# Reading a minibinder interface on L-threonylcarbamoyladenylate synthase

Let's begin with a tyrosine. It sits in a loop of our target, L-threonylcarbamoyladenylate synthase from Bacteroidota, and a helix of our 70-residue minibinder lies against it. All structures and outcomes here are computed, and none has been checked by experiment.

Here is the target: MNVEILNSLKSLKNQEIILYPTDTVWGLGCDATSEKAVEKIFTLKQRSESKSLIILVSSIKMLQNYISNIPVAVLQLLKSVEKPTSIIYANPTGLAKNVIAADNTVAIRIPNNKFCKELIQQFGKPIVSTSANISGFETPKSFSEISETVLDSVHYVVNLQQEEKNEKSSTILKIEENGEITVLRP

And here is the starting binder: SSEVEAELAELLAQMTPEDQRLFRANKQFLLKQFERERAAGGEGSSITAEERELQYARQFLQMFREKRAQ

Predicted complex (target, then binder):
């Protein structure tokens, strides 16, 4: 059994923050269905920038628990993407109110990272992902760039992938009301 | 306590700077797990905070070596 998954689950179930690796930058994470846990993320980052939060799900099946009526073209896109891709969906259900933007939308991604997929699958709920920096500072590109302030503020730091450098941001797409897909960030 | 301190310093010296950062960051989480496990076993809490930290340092270094071997 992976000790890192177990320790991360203990933190998530206690509505606490983890620092964990992804297929993009290192992320601050918590239970995306807990307003209390999400508020801890905002406090750590020293300002609400809720529009910068991305929600991770383990699969298309899990995504469909929170977003209804996903167009077939979007489902096919999700199966074909090769790089990290976040999609902005309208009218989510079952998520904490403070992860939802003022226009009733949320950005959701299926990570291509074995740790993330297994963690989210075993947790059974979506996880917040946001960059591991205090608001207004540069996004860390590696574990070594993450400040002591951030390290000291999380409940658990995942002991995996510390030597990996990952500078990628996800592609951001939006589904328009007419079903068209708009690229917001390539 | 001087013997515990000397062994802890020796173990910490075997860690890279990034490993020391990780060790420090997770120390409270892991020490709390040890306390819960002992309480479930019904044992007394006679071990000092320094001795608990030494046990954590030994386990952390073991996990680090196993991680690098993969």
């Amino acid at each position: 059994m992976n000790v890192e998954i177990l320790n991360s689950l203990k933190s998530l179930k206690n509505q606490e923050i983890i620092l964990y690796p992804t297929d993009t930058v290192w992320g601050l994470g918590c239970d995306a269905t807990s307003e209390k846990a999400v508020e801890k993320i905002f406090t750590l980052k020293q300002r609400s920038e809720s529009k910068s939060l991305i929600i991770l799900v383990s699969s298309i099946k899990m995504l469909q628990n929170y977003i209804s009526n996903i167009p077939v073209a979007v489902l096919q896109l999700l199966k074909s993407v090769e790089k990290p891709t976040s999609i902005i969906y309208a009218n989510p259900t079952g998520l904490a109110k403070n992860v939802i933007a003022a226009d009733n939308t949320v950005a959701i991604r299926i990570p291509n990272n074995k740790f993330c997929k297994e963690l989210i699958q075993q947790f059974g709920k979506p996880i917040v992902s946001t960059s591991a920096n205090i608001s207004g500072f540069e996004t860390p590109k590696s574990f070594s760039e993450i400040s002591e302030t951030v390290l000291d503020s999380v409940h658990y730091v995942v002991n995996l992938q510390q030597e990996e450098k990952n500078e990628k941001s996800s592609t951001i797409l939006k589904i328009e009301e007419n079903g068209e897909i708009t690229v917001l960030r390539p | 306590s001087s013997e515990v301190e000397a062994e802890l310093a020796e173990l910490l010296a075997q860690m890279t700077p990034e490993d020391q950062r990780l060790f420090r960051a997770n120390k409270q989480f892991l020490l709390k797990q040890f306390e819960r496990e002992r309480a479930a076993g019904g044992e007394g809490s006679s071990i000092t905070a320094e001795e608990r930290e030494l046990q954590y340092a030994r386990q952390f270094l073991q996990m680090f070596r196993e991680k690098r071997a993969q």

That tyrosine is Y156. From the binder's second helix, F29 rests against it and against target N7, K10 and H155, while binder N26 and L22 meet neighboring V157. Binder E18, R21 and R24 face the target's S144 to L151 stretch, and K67 reaches over from the third helix. We compare each variant with the running best, initially this design.

## R24N, F29G and K67N

Together, these replacements sharply weaken predicted binding. Binder R24 gives up the charge that pairs with target E148, F29 loses its ring beside Y156, and K67, which hydrogen-bonds to target N159 and Q162, gets shorter. No reliable pose emerges, so we cannot divide the blame.

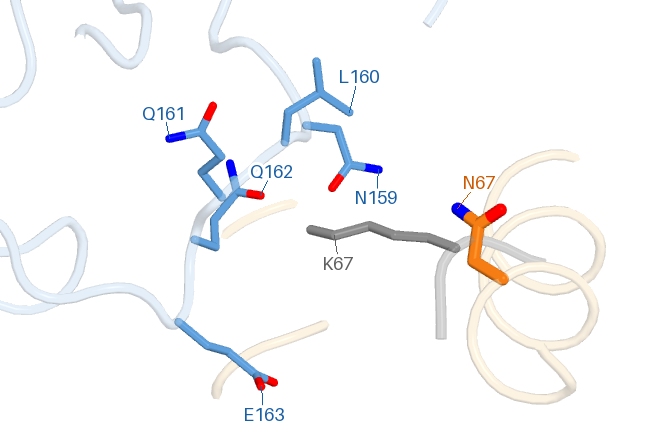
K67N is shown near target N159 and Q162, with the old side chain gray, the new one orange and target residues blue. Only one of the repeated predictions is pictured each time, with dashes for its possible hydrogen bonds; the discussion ignores those that don't recur across predictions.

## R21N and K67V

Introducing this pair greatly lowers predicted affinity. Binder R21 hydrogen-bonds to the target backbone at S144 and I146, touches L151 and forms a salt bridge with E148. Asparagine lacks that reach and charge, and valine cannot make K67's side-chain hydrogen bonds. With the binder's placement uncertain, these remain possible causes only.

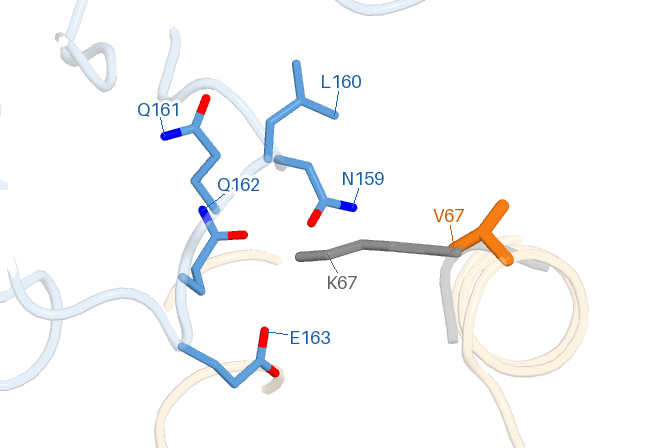
K67V appears beside target N159 and Q162, with the variant laid onto the earlier pose.

## E18Y and F29S

This variant is predicted to be strongly affinity-lowering. Binder E18, which rests on target S144, becomes a bulky aromatic, while F29 becomes small and polar. We have no trustworthy complex to inspect, but serine plausibly leaves the surface around target Y156 uncovered.

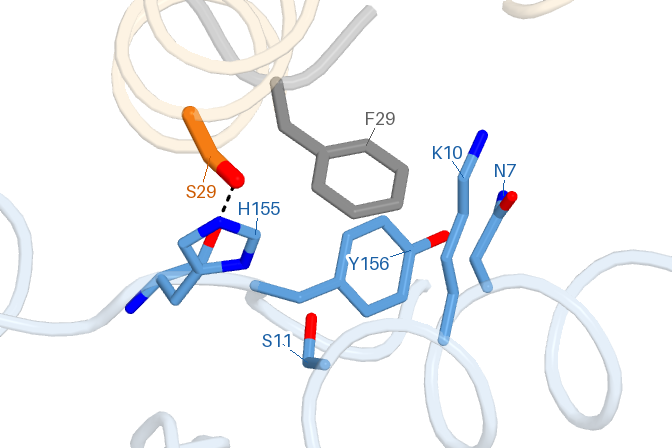
F29S is shown with target N7, K10, H155 and Y156.

## N26D and L30P

Think of this pair as a large downgrade to modelled binding. Binder N26 hydrogen-bonds to the backbone of target V157, and aspartate lacks its amide donor. Binder L30 only grazes target N7, but proline tends to disrupt a helix. Either could explain why no dependable pose appears.

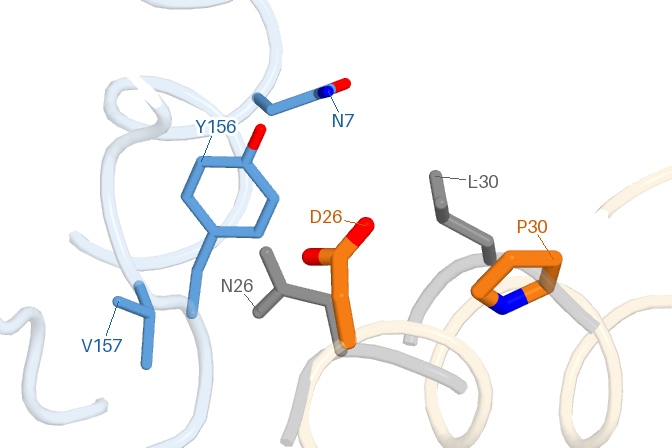
N26D and L30P are overlaid on the earlier pose, near target N7, Y156 and V157.

## E18F and R21Q

These replacements severely weaken predicted binding. A hydrophobic ring replaces the binder's glutamate beside target S144, and a neutral amide replaces the arginine paired with target E148. Both alter the same end of the interface, and the resulting pose is too uncertain to separate their effects.

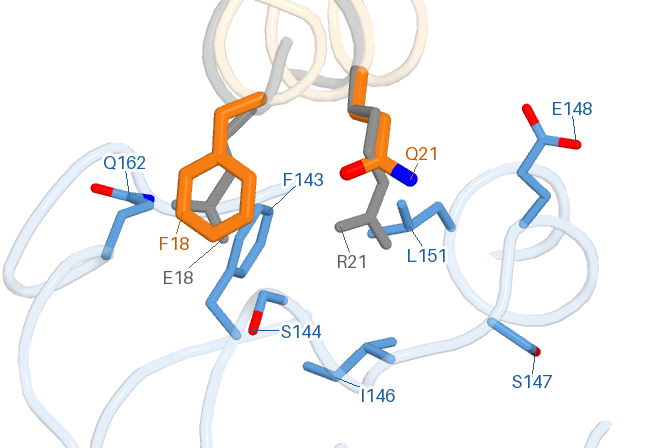
R21Q and E18F are shown with target F143, S144, E148 and L151.

## E18D and R36E

Introducing E18D and R36E raises predicted affinity. The shorter D18 touches target F143 as well as S144. Farther along the second helix, R36 has no steady partner, whereas E36 forms a salt bridge with target K10, which binder Q33 largely releases. Placing an acid near that lysine plausibly helps, though neither replacement is tested alone. We carry both forward.

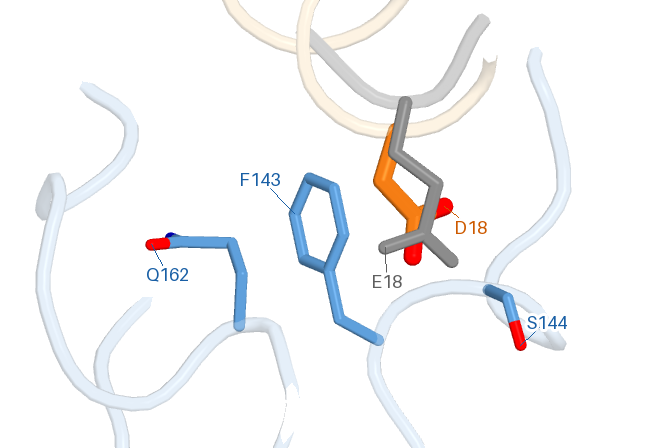
E18D is shown beside target F143, S144 and Q162.

## R21E, F29A and Q33V

This variant comes out as strongly affinity-lowering in the prediction. R21E puts a negative charge where the binder faces target E148, F29A removes the ring beside target Y156, and Q33V changes a now marginal contact. Repulsion and lost packing are reasonable guesses, with no credible pose to confirm them.

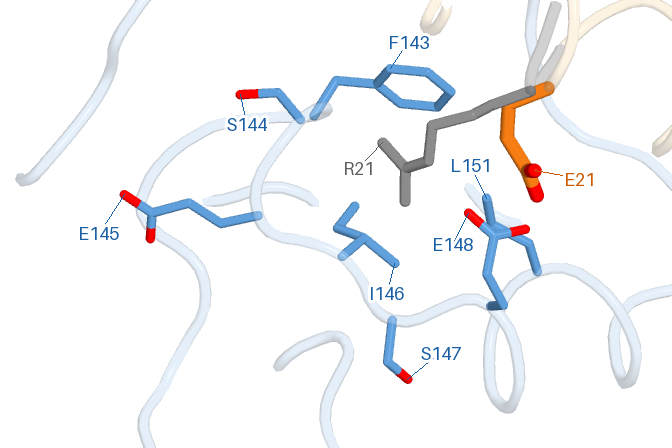
R21E is superimposed on the earlier pose, near target S144, I146 and E148.

## D18N, N26I and Q33K

Think of this combination as a major downgrade to predicted binding. Binder position 18 loses its charge beside target F143 and S144. Isoleucine cannot reproduce N26's side-chain hydrogen bonding at target V157, and binder K33 may repel target K10. The complex is unresolved, so the cause stays open.

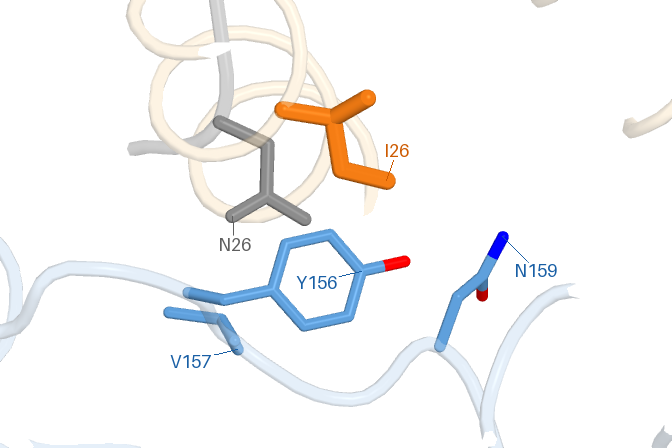
N26I is placed on the earlier pose beside target Y156, V157 and N159.

## R21Q

On its own, R21Q weakens predicted binding. Glutamine still touches target L151, but loses arginine's salt bridge with E148 and its hydrogen bonds to the backbone of F143, S144 and I146. Binder D18 also slips off F143. In this background, glutamine apparently offers nothing to offset those losses, and we keep arginine.

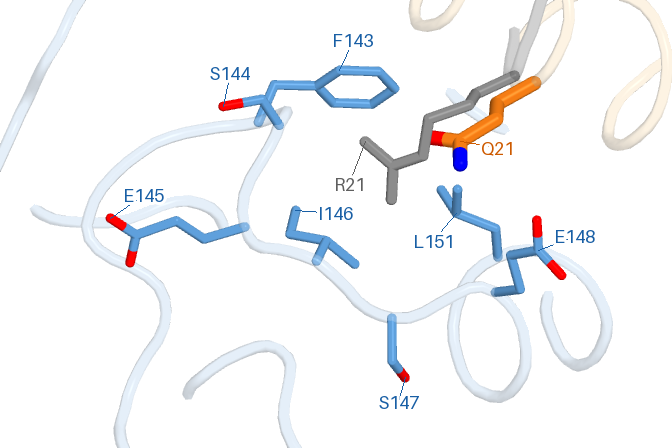
R21Q is shown with target F143, S144, I146, E148 and L151.

## L22Q, F29I and K67R

Introducing these replacements lowers predicted affinity drastically. Binder L22, which lies against target V157 and N159, turns polar. F29 trades its flat ring for a branched chain, and position 67 keeps its charge but changes shape. Poorer hydrophobic fit is plausible, although the binder finds no convincing placement.

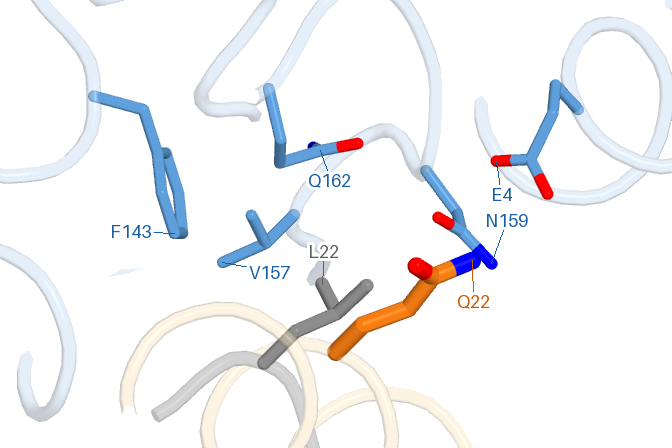
L22Q is overlaid on the earlier pose, near target F143, V157 and N159.

## D18N, Q28K and F60Y

This variant is predicted to be affinity-enhancing. Binder N18 stays against target F143 and S144 and adds hydrogen bonds to E163 and the backbone of Q162. An amide can donate where aspartate cannot, which may suit this acidic spot. Previously without steady partners, binder positions 28 and 60 now brush target D152 and Y156, respectively.

Elsewhere, binder L22 meets target Q162 and binder F64 meets N159, though binder D19 approaches the like-charged E163. We cannot credit any replacement separately, and all three enter the running best.

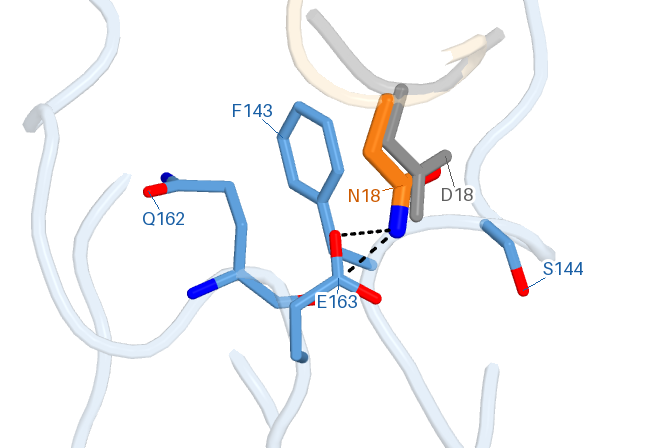
D18N is shown among target F143, S144, Q162 and E163.

## R21Y, A25V and Q33H

Think of this set as a steep downgrade to computed binding. Binder Y21 lies against target E148 and L151 without arginine's salt bridge or backbone hydrogen bonds. Binder V25 adds target V157 to alanine's L151 contact, and H33 hydrogen-bonds to target K10. Meanwhile, binder N18 loses its bonds to Q162 and E163, and E36 its bridge to K10. The losses seem to outweigh the gains.

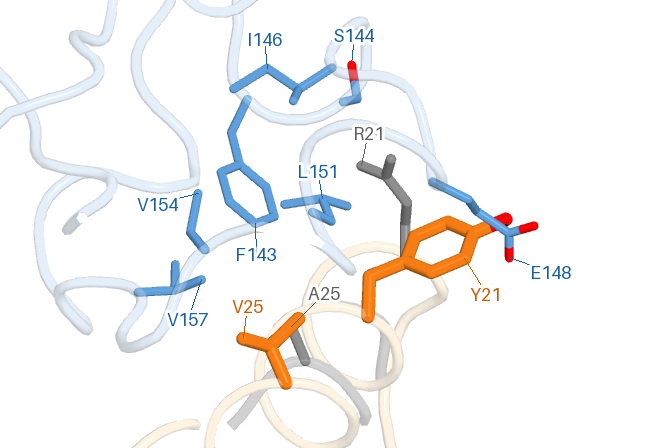
R21Y and A25V are shown with target E148, L151 and V157.

## R21V

R21V has essentially no effect on predicted binding. Valine gives up arginine's polar contacts and L151, and settles against target F143. Binder T16 gains a hydrogen bond to target E163, while N18 leaves S144. These new contacts may compensate in a way glutamine's do not, but remember that the background differs too. The running best retains R21.

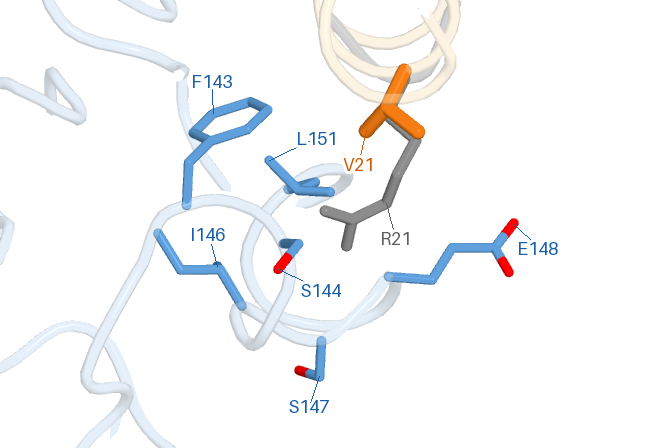
R21V is shown near target F143, S144 and E148.

## K67N

Introducing K67N keeps predicted affinity about level. Lysine's hydrogen bonds to target N159 and Q162 give way to asparagine's bond with the N159 backbone, and binder L22 picks up target F143. It looks like an even exchange, and K67 stays.

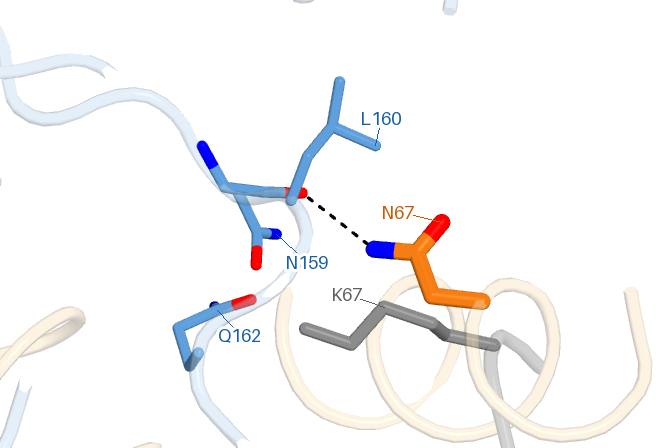
K67N is shown beside target N159, L160 and Q162.

## L22Q and N26L

This variant is modelled as strongly affinity-lowering. Both binder positions leave target V157 as the pose changes: L26 now lies against target A73, Q76 and L77, and Q22 skims P71 and A73. The original site probably favors the original arrangement, hydrophobic at 22 and hydrogen-bonding at 26.

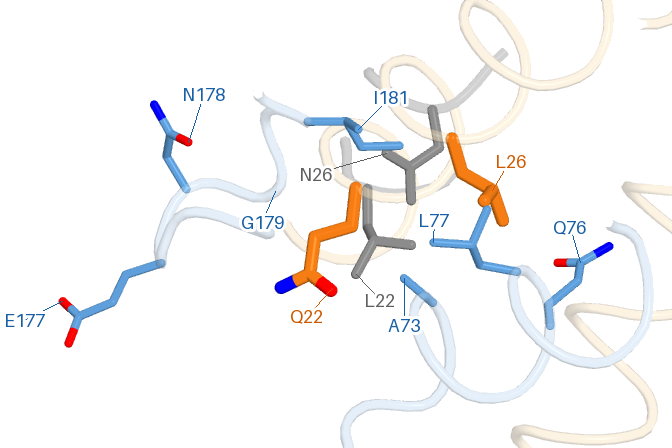
N26L and L22Q appear near target A73, Q76 and L77, with the old binder laid onto the new pose.

## R21V, F29L and F64L

Think of this trio as a large downgrade to expected binding. Leucines replace the binder's rings against target Y156 and N159, and no reliable pose remains. Because R21V alone is tolerated in this background, suspicion falls on those replacements or on the combination.

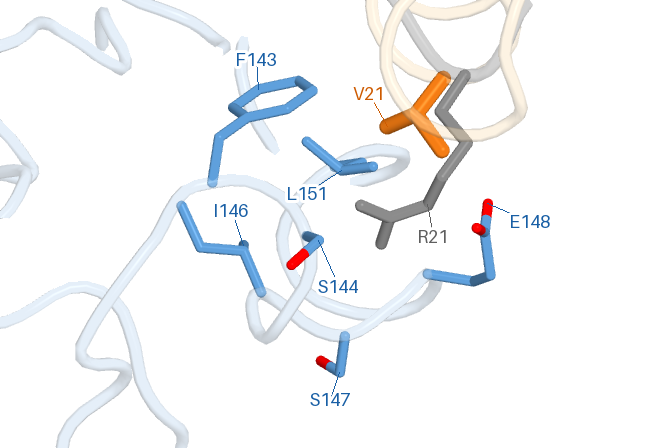
R21V is superimposed on the earlier pose, near target F143, E148 and L151.

## F64N

F64N improves predicted binding. On the third helix, phenylalanine touches target N159, whereas asparagine has no lasting target contact. The gains appear elsewhere: binder T16 hydrogen-bonds to target E163, and binder N18 rests against target Q162, which also hydrogen-bonds to D19. The binder may settle differently, but contacts at position 64 do not explain the gain. We keep N64.

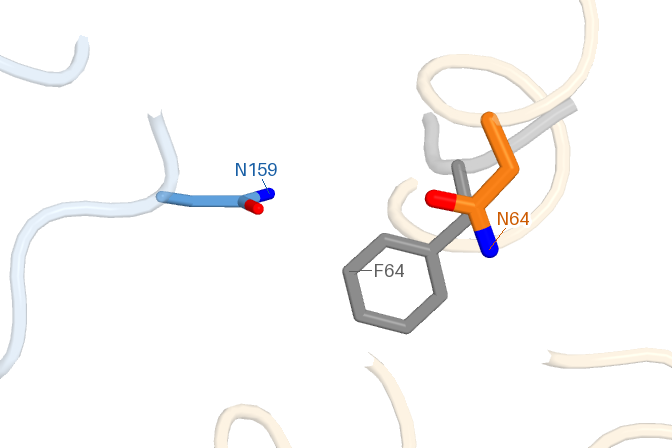
F64N is shown beside target N159.

## What the predictions favor

Our overall best carries E18N, Q28K, R36E, F60Y and F64N. Its predicted binding is far better than the start's, and its interface is modelled with confidence.

Here is its sequence: SSEVEAELAELLAQMTPNDQRLFRANKKFLLKQFEEERAAGGEGSSITAEERELQYARQYLQMNREKRAQ

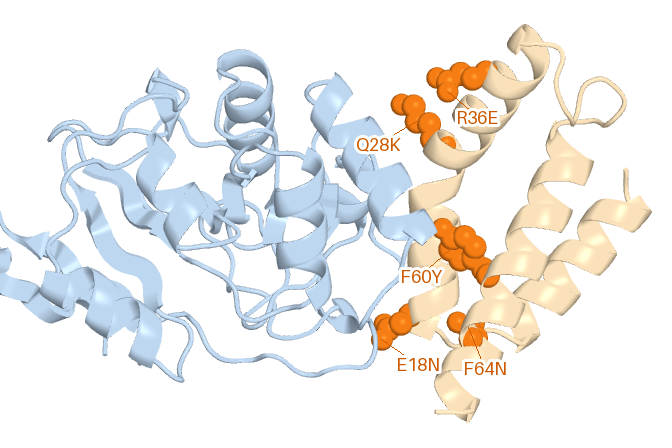
The whole final complex shows the target in pale blue and the binder in pale orange, with side chains that differ from the start as orange spheres.

So what does this target want? Around its Y156 and V157, the predictions favor a binder with hydrophobic leucine at 22, asparagine at 26 to bond with the backbone, and an aromatic ring at 29. Every variant altering these positions fares far worse, although each includes other replacements.

Near target Q162 and E163, they favor hydrogen-bonding partners, with binder N18 supported by T16 and D19. At binder position 21, arginine engages target E148 and the nearby backbone, yet valine against F143 does about as well in a later background. Position 67 accepts lysine or asparagine, and position 64 does better with asparagine than phenylalanine. Binder E36, K28 and Y60 arrive only in groups, and E36's salt bridge is absent from the final interface, so their individual value is uncertain.

The predictions argue against glutamine at 21 and, on the evidence of combined replacements, against acid or tyrosine there, proline within the second helix, a polar residue at 22, or losing the amide at 26 or the ring at 29.